The binder covered a largely β-strand surface of the 3-hydroxyacyl-[acyl-carrier-protein] dehydratase FabZ from Pseudothermotoga lettingae, along with parts of the adjoining helices and loops.

Target sequence: MNIDEIKQILPHRFPMLLVDRIVEKSEDHAKAIKNVTASEIFFLGHFPAYPIYPGVLIIEGLAQTAGLMLLNRGESVIPVFAGIDNARFKSEVRPGDVLEYEVWLKERKLGMAKVEAIAKVQGKIVATATLLVGVRKNEK

Starting minibinder, 74 residues: GFDVSITIAYLFLSGGRFILLPFDKGKSADEMKNKWKSILRENNFSEDDLKEIEEYFDYLKEIGYDEFLDFLSN

The predicted pose of the binder on its target:
Amino acid sequence: MNIDEIKQILPHRFPMLLVDRIVEKSEDHAKAIKNVTASEIFFLGHFPAYPIYPGVLIIEGLAQTAGLMLLNRGESVIPVFAGIDNARFKSEVRPGDVLEYEVWLKERKLGMAKVEAIAKVQGKIVATATLLVGVRKNEK
Amino acid sequence: GFDVSITIAYLFLSGGRFILLPFDKGKSADEMKNKWKSILRENNFSEDDLKEIEEYFDYLKEIGYDEFLDFLSN
Repeated sequence: MNIDEIKQILPHRFPMLLVDRIVEKSEDHAKAIKNVTASEIFFLGHFPAYPIYPGVLIIEGLAQTAGLMLLNRGESVIPVFAGIDNARFKSEVRPGDVLEYEVWLKERKLGMAKVEAIAKVQGKIVATATLLVGVRKNEK
Repeated sequence: GFDVSITIAYLFLSGGRFILLPFDKGKSADEMKNKWKSILRENNFSEDDLKEIEEYFDYLKEIGYDEFLDFLSN
């Protein structure tokens, strides 16, 4: 699933679209890629002398990957990030790194999905989290 | 920092800024909403941002706020 197909599912646009490609997608699993380039707008402020991809944007990218797992083209709803449990950040992510996002659907309740999420760089875990992702009407 | 842990929170993103807003199980939905709005005001977030928090808590109350917190934390 390329960026044009992703944009037909997610409402996010530059600079808040934080998933470049879906590698795998099923009803209960997804894998995604985010290329961390030297030209990311966030490095203007984080940090000018030593660019580091912000940990919270890794979490947002994982939430967007979960939204892509849960949603299909042409749905009139948008994914809503509803909460975090037990997020851990293990290593810096820097310009030139390729983030690999992987998410698994664990439980559905209250119209929300509980998702386990892992981010890796070159096969090594850089972040983990449990997320709740829901949906709301696309009225914004 | 690395090797940092975050529990039971909401990530609010707006205008290239972010803030982590904690849930407190000892508070009602309205008490929690008012606490988050106060935090956003103290950090110079906009009235549109406060409106987003209002809408989020309206949604949580619609689905059952206490049941939502139990689901998030278990």

Every structure and binding outcome described here was computed, not measured. Each trial applied one or more swaps to the template, meaning the best design up to that point.

In the Y10F/F71H/L72R variant of trial 1, the binder's predicted hold on the target was weaker. The swaps removed a hydroxyl from the first strand and made two hydrophobic positions in the third helix polar. Neither the variant nor the starting design could be placed reliably on the target, so contacts could not explain the decline.

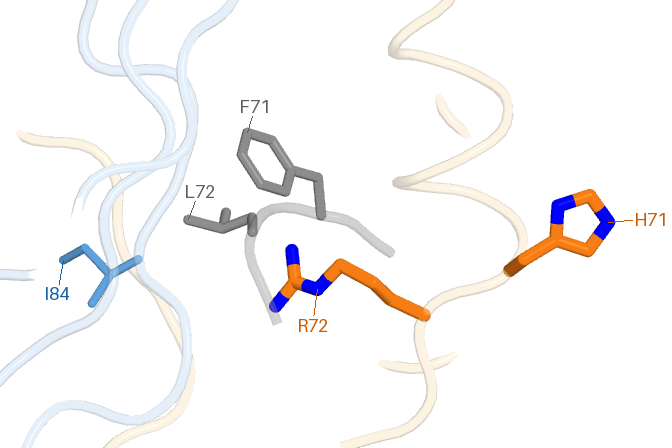
F71H and L72R near target I84, with the old binder laid onto the new pose, old side chains in gray, new ones in orange and target residues in blue. Throughout, dashed lines are the polar contacts of just the one model drawn; the text counts only contacts that most of the models share.

Judged against the template, G16M in trial 2 conferred improved predicted binding. The complex now had a well-defined arrangement, in which the new loop methionine lay against target P15 and I41. Glycine has no side chain to offer these nonpolar residues, so methionine probably supplied a missing hydrophobic anchor. The swap was carried forward.

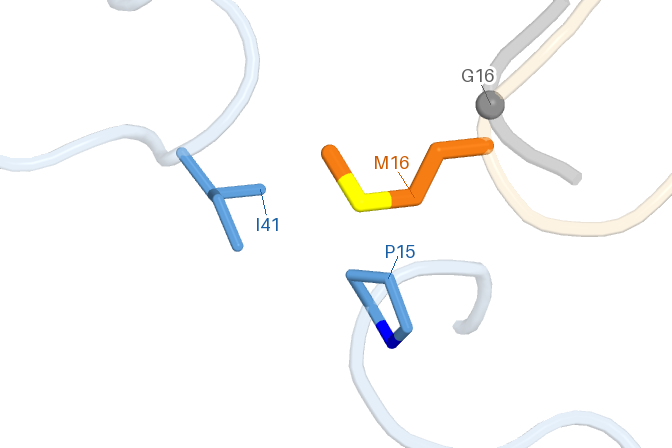
G16M beside target P15 and I41.

The V4I/S5E/A9T variant of trial 3, set against the template, was predicted to be a far weaker binder. In the template's first strand, V4 and A9 made backbone hydrogen bonds to target F89 and I84, respectively, while S5 grazed target A87 and R88. The variant had no dependable placement. All three replacements can still form backbone hydrogen bonds, so the contacts left the cause open.

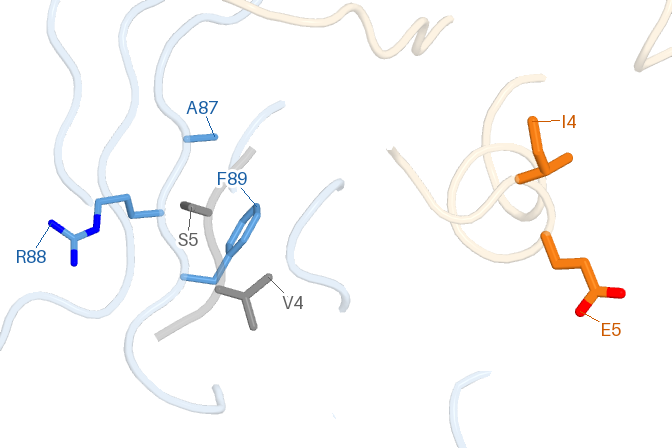
V4I and S5E near target A87, R88 and F89, with the variant laid onto the earlier pose.

In trial 4, the S5E/I8Q/Y59F variant's computed affinity appeared higher than the template's. On the first strand, E5 rested against target R88, which serine had only brushed, plausibly helped by their opposite charges. Q8 kept isoleucine's contact with target D85 and added a hydrogen bond, as suits an amide beside a carboxylate. In the second helix, F59 lost the tyrosine's contact with target M112. The contributions could not be separated, and all three swaps entered the template.

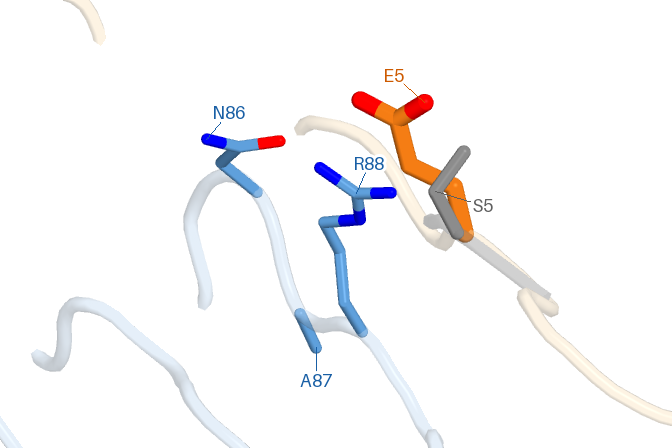
S5E beside target N86, A87 and R88.

Trial 5 placed T7R/A9L/L72M on the binder; predicted affinity decreased sharply relative to the template. Binder T7 had skimmed target I84, D85 and N86, A9 had bonded to the backbone of target I84, and L72 had sat against target G83, I84, D85 and L132. No reliable complex remained. Two much larger side chains may have crowded the paired strand, though no swap was tested alone.

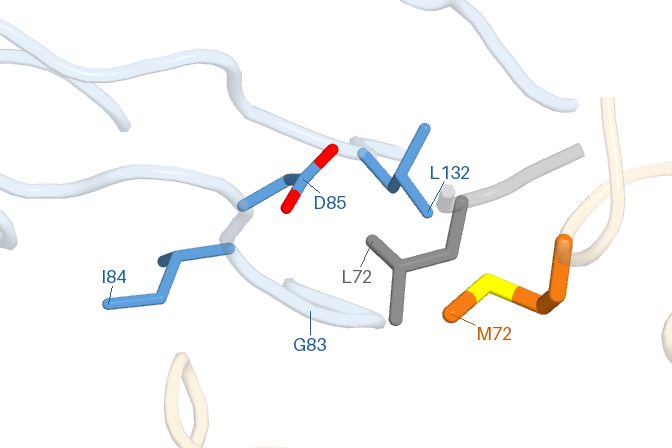
L72M with target G83, I84, D85 and L132.

Introduced into the template in trial 6, Y10M/L11Y produced a large loss in modelled binding. On the first strand, Y10 had covered target F81 and A82, and L11 had nestled against target V56 and F81. The variant's position became uncertain. Losing the ring at position 10, or forcing a larger, hydroxyl-bearing ring into leucine's nonpolar site, could each have spoiled the fit.

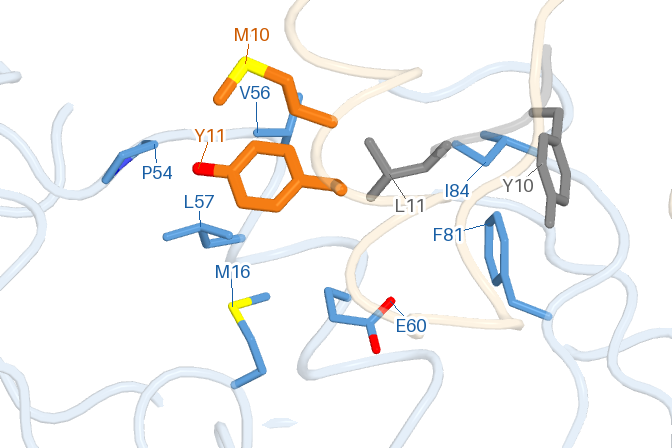
Y10M and L11Y near target V56, L57, E60 and F81, with the variant laid onto the earlier pose.

In the I63F/L72M variant of trial 7, the binder's computed hold on the target was stronger. In the second helix, F63 reached target K109 and L110 as well as M112, isoleucine's partner, suggesting that the ring covered more nonpolar surface. M72 kept target D85 and L132 but released G83 and I84. Meanwhile, binder Q8 gained backbone hydrogen bonds to target I84 and D85, and binder I6 met target I84 while losing its backbone bond to N86. Binder F2 and M16 parted from target K90 and P15, respectively. Both swaps were kept, with their shares of the gain unresolved.

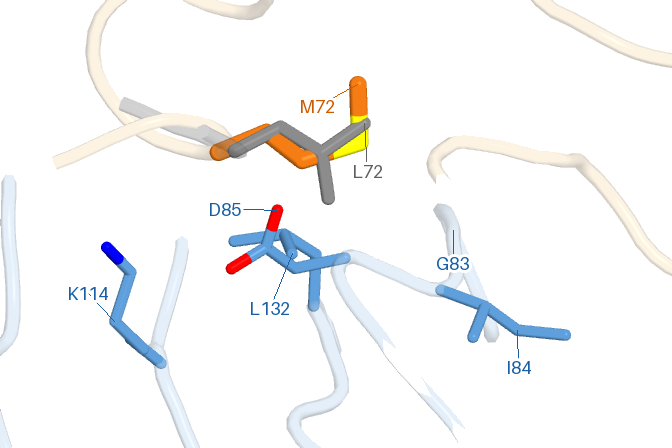
L72M with target G83, I84, D85, K114 and L132.

Judged against the template, F18W/M72Y in trial 8 conferred greatly diminished predicted binding. F18, on the second strand, had contacted target V56, and M72 had contacted target D85 and L132. The variant could not be positioned with confidence. Both swaps added rigid bulk, so one or both sites may have lacked room.

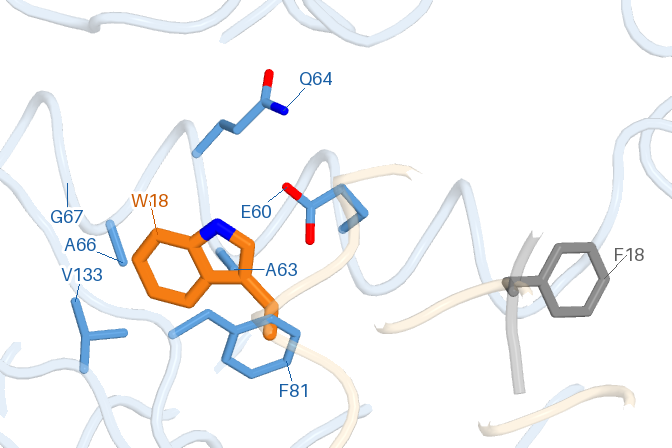
F18W near target E60, A63, Q64, F81 and V133, with the variant laid onto the earlier pose.

The Q8A/M16G/M72L variant of trial 9 was modelled as a far weaker binder than the template. A8 still hydrogen-bonded to target I84 and D85 through its backbone, and L72 regained target G83 and I84. Glycine, however, gave up the loop's contacts with target I41 and F42, while binder I6 and L13 lost target I84 and M16, respectively. Given trial 2, removing the loop methionine probably contributed, although the other swaps may also have mattered.

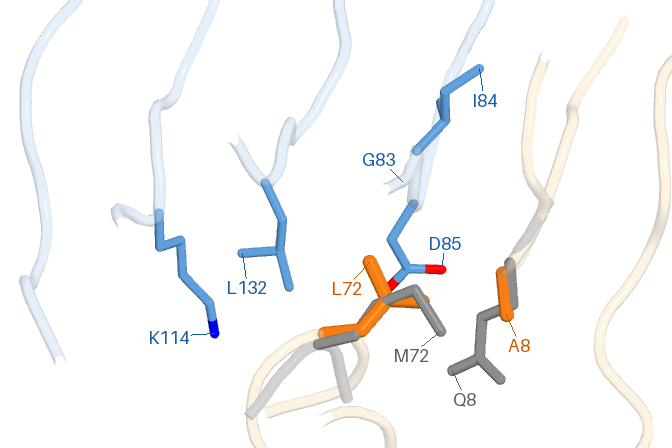
Q8A and M72L with target G83, I84, D85, K114 and L132.

In trial 10, the V4I/A9T/G26D variant's predicted affinity appeared higher than the template's. I4 and T9 preserved the backbone bonds to target F89 and I84, I4 still leaned on F89, and the loop residue D26 made no lasting contact. Binder L11 gained target I59, binder M72 gained a backbone hydrogen bond to target K114, and binder I6 lost target I84. Threonine's preference for strands may have helped, but it was not isolated. All three swaps were retained. V4I and A9T had been part of the large loss in trial 3, so their effect seemed to depend on the surrounding sequence.

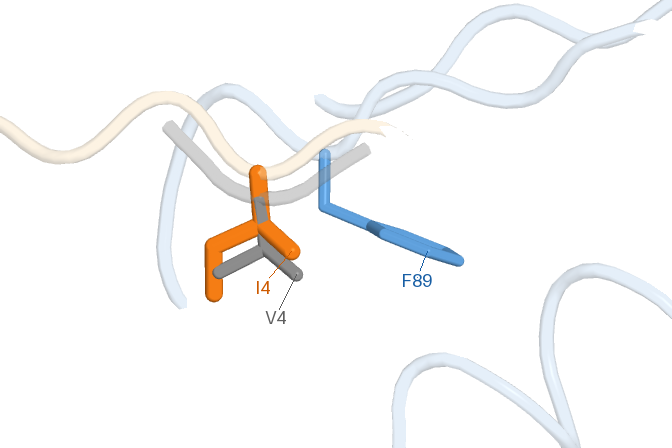
V4I beside target F89.

Trial 11 placed L13Q on the binder; computed affinity roughly matched the template's. This first-strand leucine had touched target M16 and E60, whereas glutamine kept only M16. Binder F18 picked up target M16 and L57, perhaps offsetting the loss. The template kept its leucine.

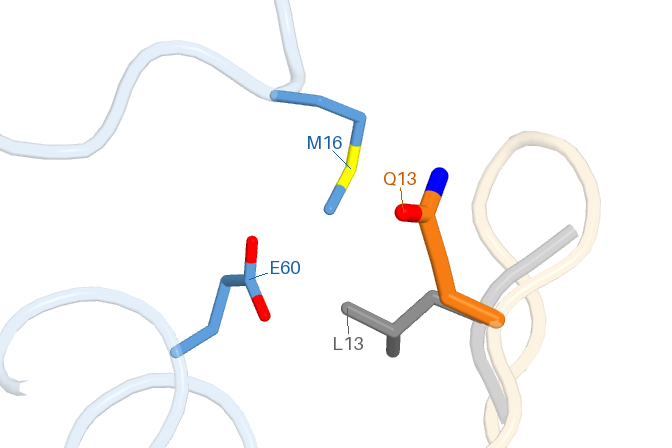
L13Q beside target M16 and E60.

Introduced into the template in trial 12, L13Q/M32E/D49A produced a large loss in predicted binding. The variant had no trustworthy placement, although neither M32 in the first helix nor D49 in the second had steadily touched the target. Because L13Q alone had been tolerated, the helix swaps or the combination seemed responsible.

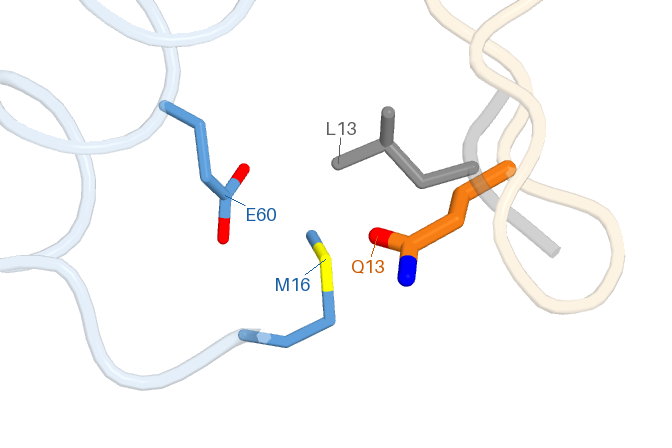
L13Q, from the triple variant, with target M16 and E60.

In the D3P/Y10W/F71I variant of trial 13, the binder's modelled hold on the target was far weaker. Binder D3 had formed a salt bridge with target R88, and Y10 had lain on target F81 and A82. F71, in the third helix, had spread across target E107, K109, M112, A113, K114 and L132. The complex was no longer well defined. Proline removed the charge, tryptophan added bulk and isoleucine removed a broad ring, any of which could have been costly.

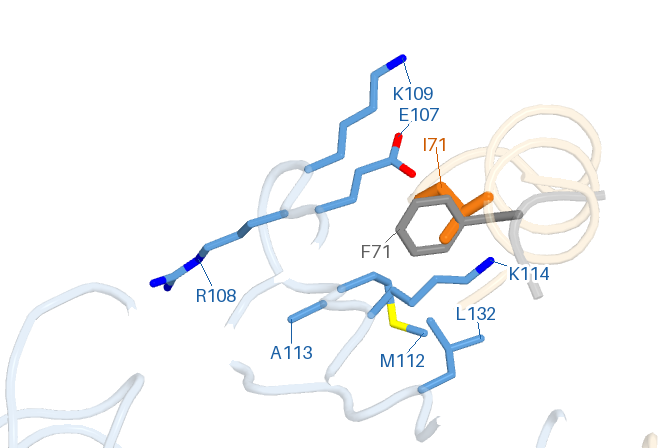
F71I with target E107, K109, M112, A113, K114 and L132.

Judged against the template, D49A in trial 14 conferred essentially no change in predicted binding. Neither aspartate nor alanine engaged the target from this second-helix position, so the charge appeared dispensable on its own. The swap was not adopted.

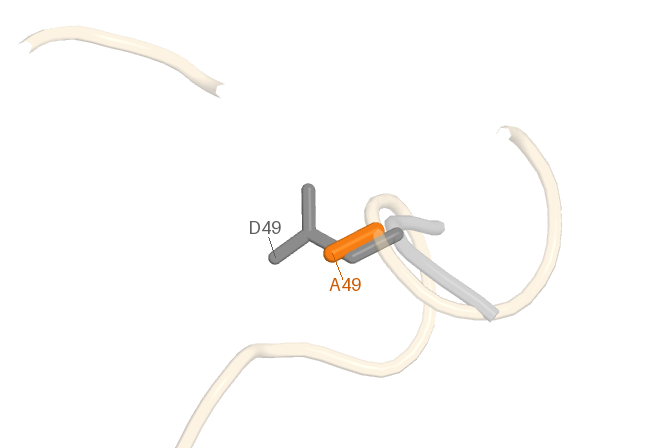
D49A, with no target residue close enough to be drawn.

The W36F/E54D variant of trial 15, set against the template, was computed to be a roughly equivalent binder. These swaps, in the first and second helices, preserved aromatic and acidic character at positions without persistent target contact. The backbone hydrogen bond from binder M72 to target K114 disappeared, suggesting that it was not essential. The template stayed as it was.

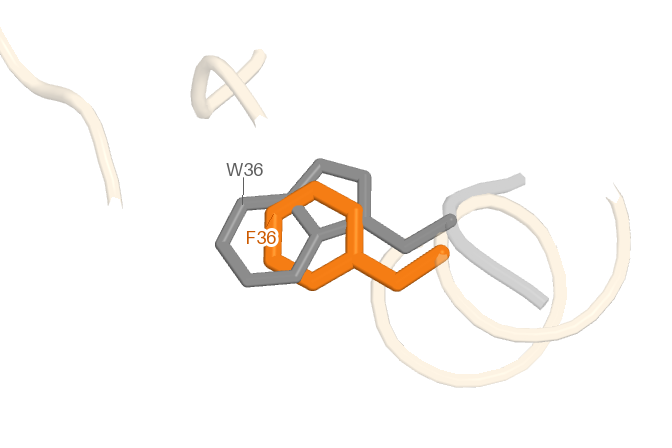
W36F, with no target residue near enough to show.

In trial 16, the L13M/F68M/S73D variant's predicted affinity appeared far lower than the template's. M13 kept leucine's contacts with target M16 and E60. In the third helix, M68 retained target L132 but lost A82 and M112, and D73 lost serine's glancing contact with target D85 and K114. Binder T9 and F23 gained packing against target I84 and G83, respectively, while binder L11 lost target I59 and M72 lost its bond to target K114. Removing the F68 ring and placing an acid near target D85 were both plausible causes.

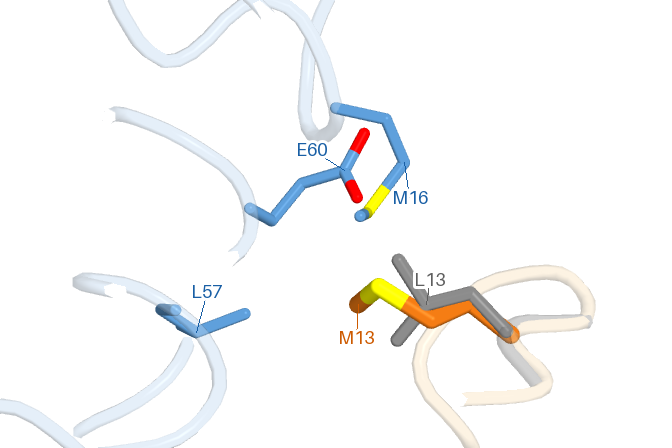
L13M with target M16, L57 and E60.

Trial 17 placed M32E on the binder; modelled affinity decreased relative to the template. Neither residue held a target contact, yet the first strand's contacts shifted. Binder I4 lost its packing against target F89, and E5 lost its hydrogen bond and packing with target N86, although I6 gained a backbone bond to N86. A charge in place of methionine may have disturbed the binder's own fold. This loss was smaller than that in trial 12, whose other swaps were each about neutral alone, suggesting that the effects had compounded there.

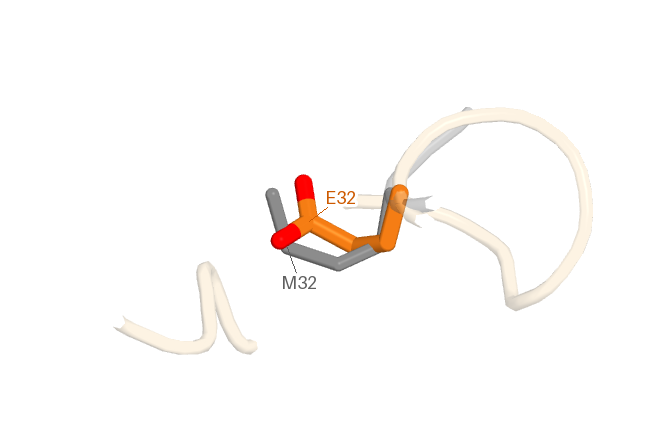
M32E, with no target residue within drawing range.

The best design overall came from trial 10 and was predicted to bind far better than the starting design. It carried V4I/S5E/I8Q/A9T/G16M/G26D/Y59F/I63F/L72M, and its interface was modelled with confidence.

Final sequence: GFDIEITQTYLFLSGMRFILLPFDKDKSADEMKNKWKSILRENNFSEDDLKEIEEYFDFLKEFGYDEFLDFMSN

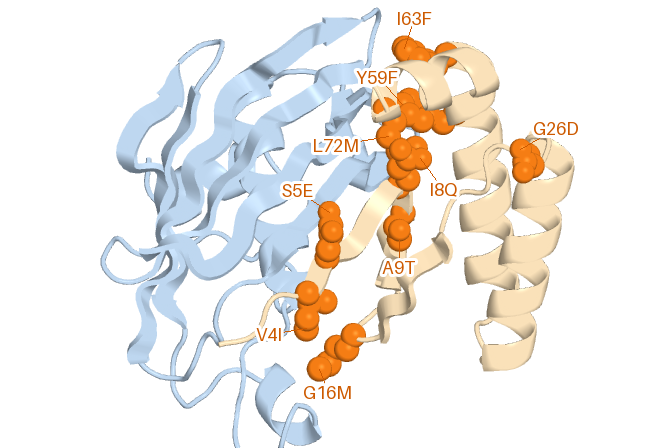
The whole final complex, with the target in pale blue, the binder in pale orange and side chains that differ from the start as orange spheres.

The predictions favored a binder whose first strand paired with target I84, D85, A87 and F89 through the backbones of positions 4, 6, 8 and 9. Along that edge, acidic D3 and E5 faced target R88, Q8 lay by target D85, and hydrophobic F2, I4 and I6 met target F89. Further along, aromatic Y10 covered target F81 and A82, while nonpolar L11 and F18 met target V56. Methionine at binder position 16, against target I41 and F42, was the only gain traced to a single swap.

The favored helices presented aromatic rings: Y56 by target A82, and F59, F63, F68 and F71 around target M112, with flexible M72 against target L132. The predictions disfavored glutamate at binder position 32, even without direct target contact. On the less certain evidence of combined swaps, they also argued against removing the loop methionine, the D3 charge or the rings at binder positions 10, 68 and 71, and against much bulkier side chains at positions 7, 9, 10, 11, 18 and 72.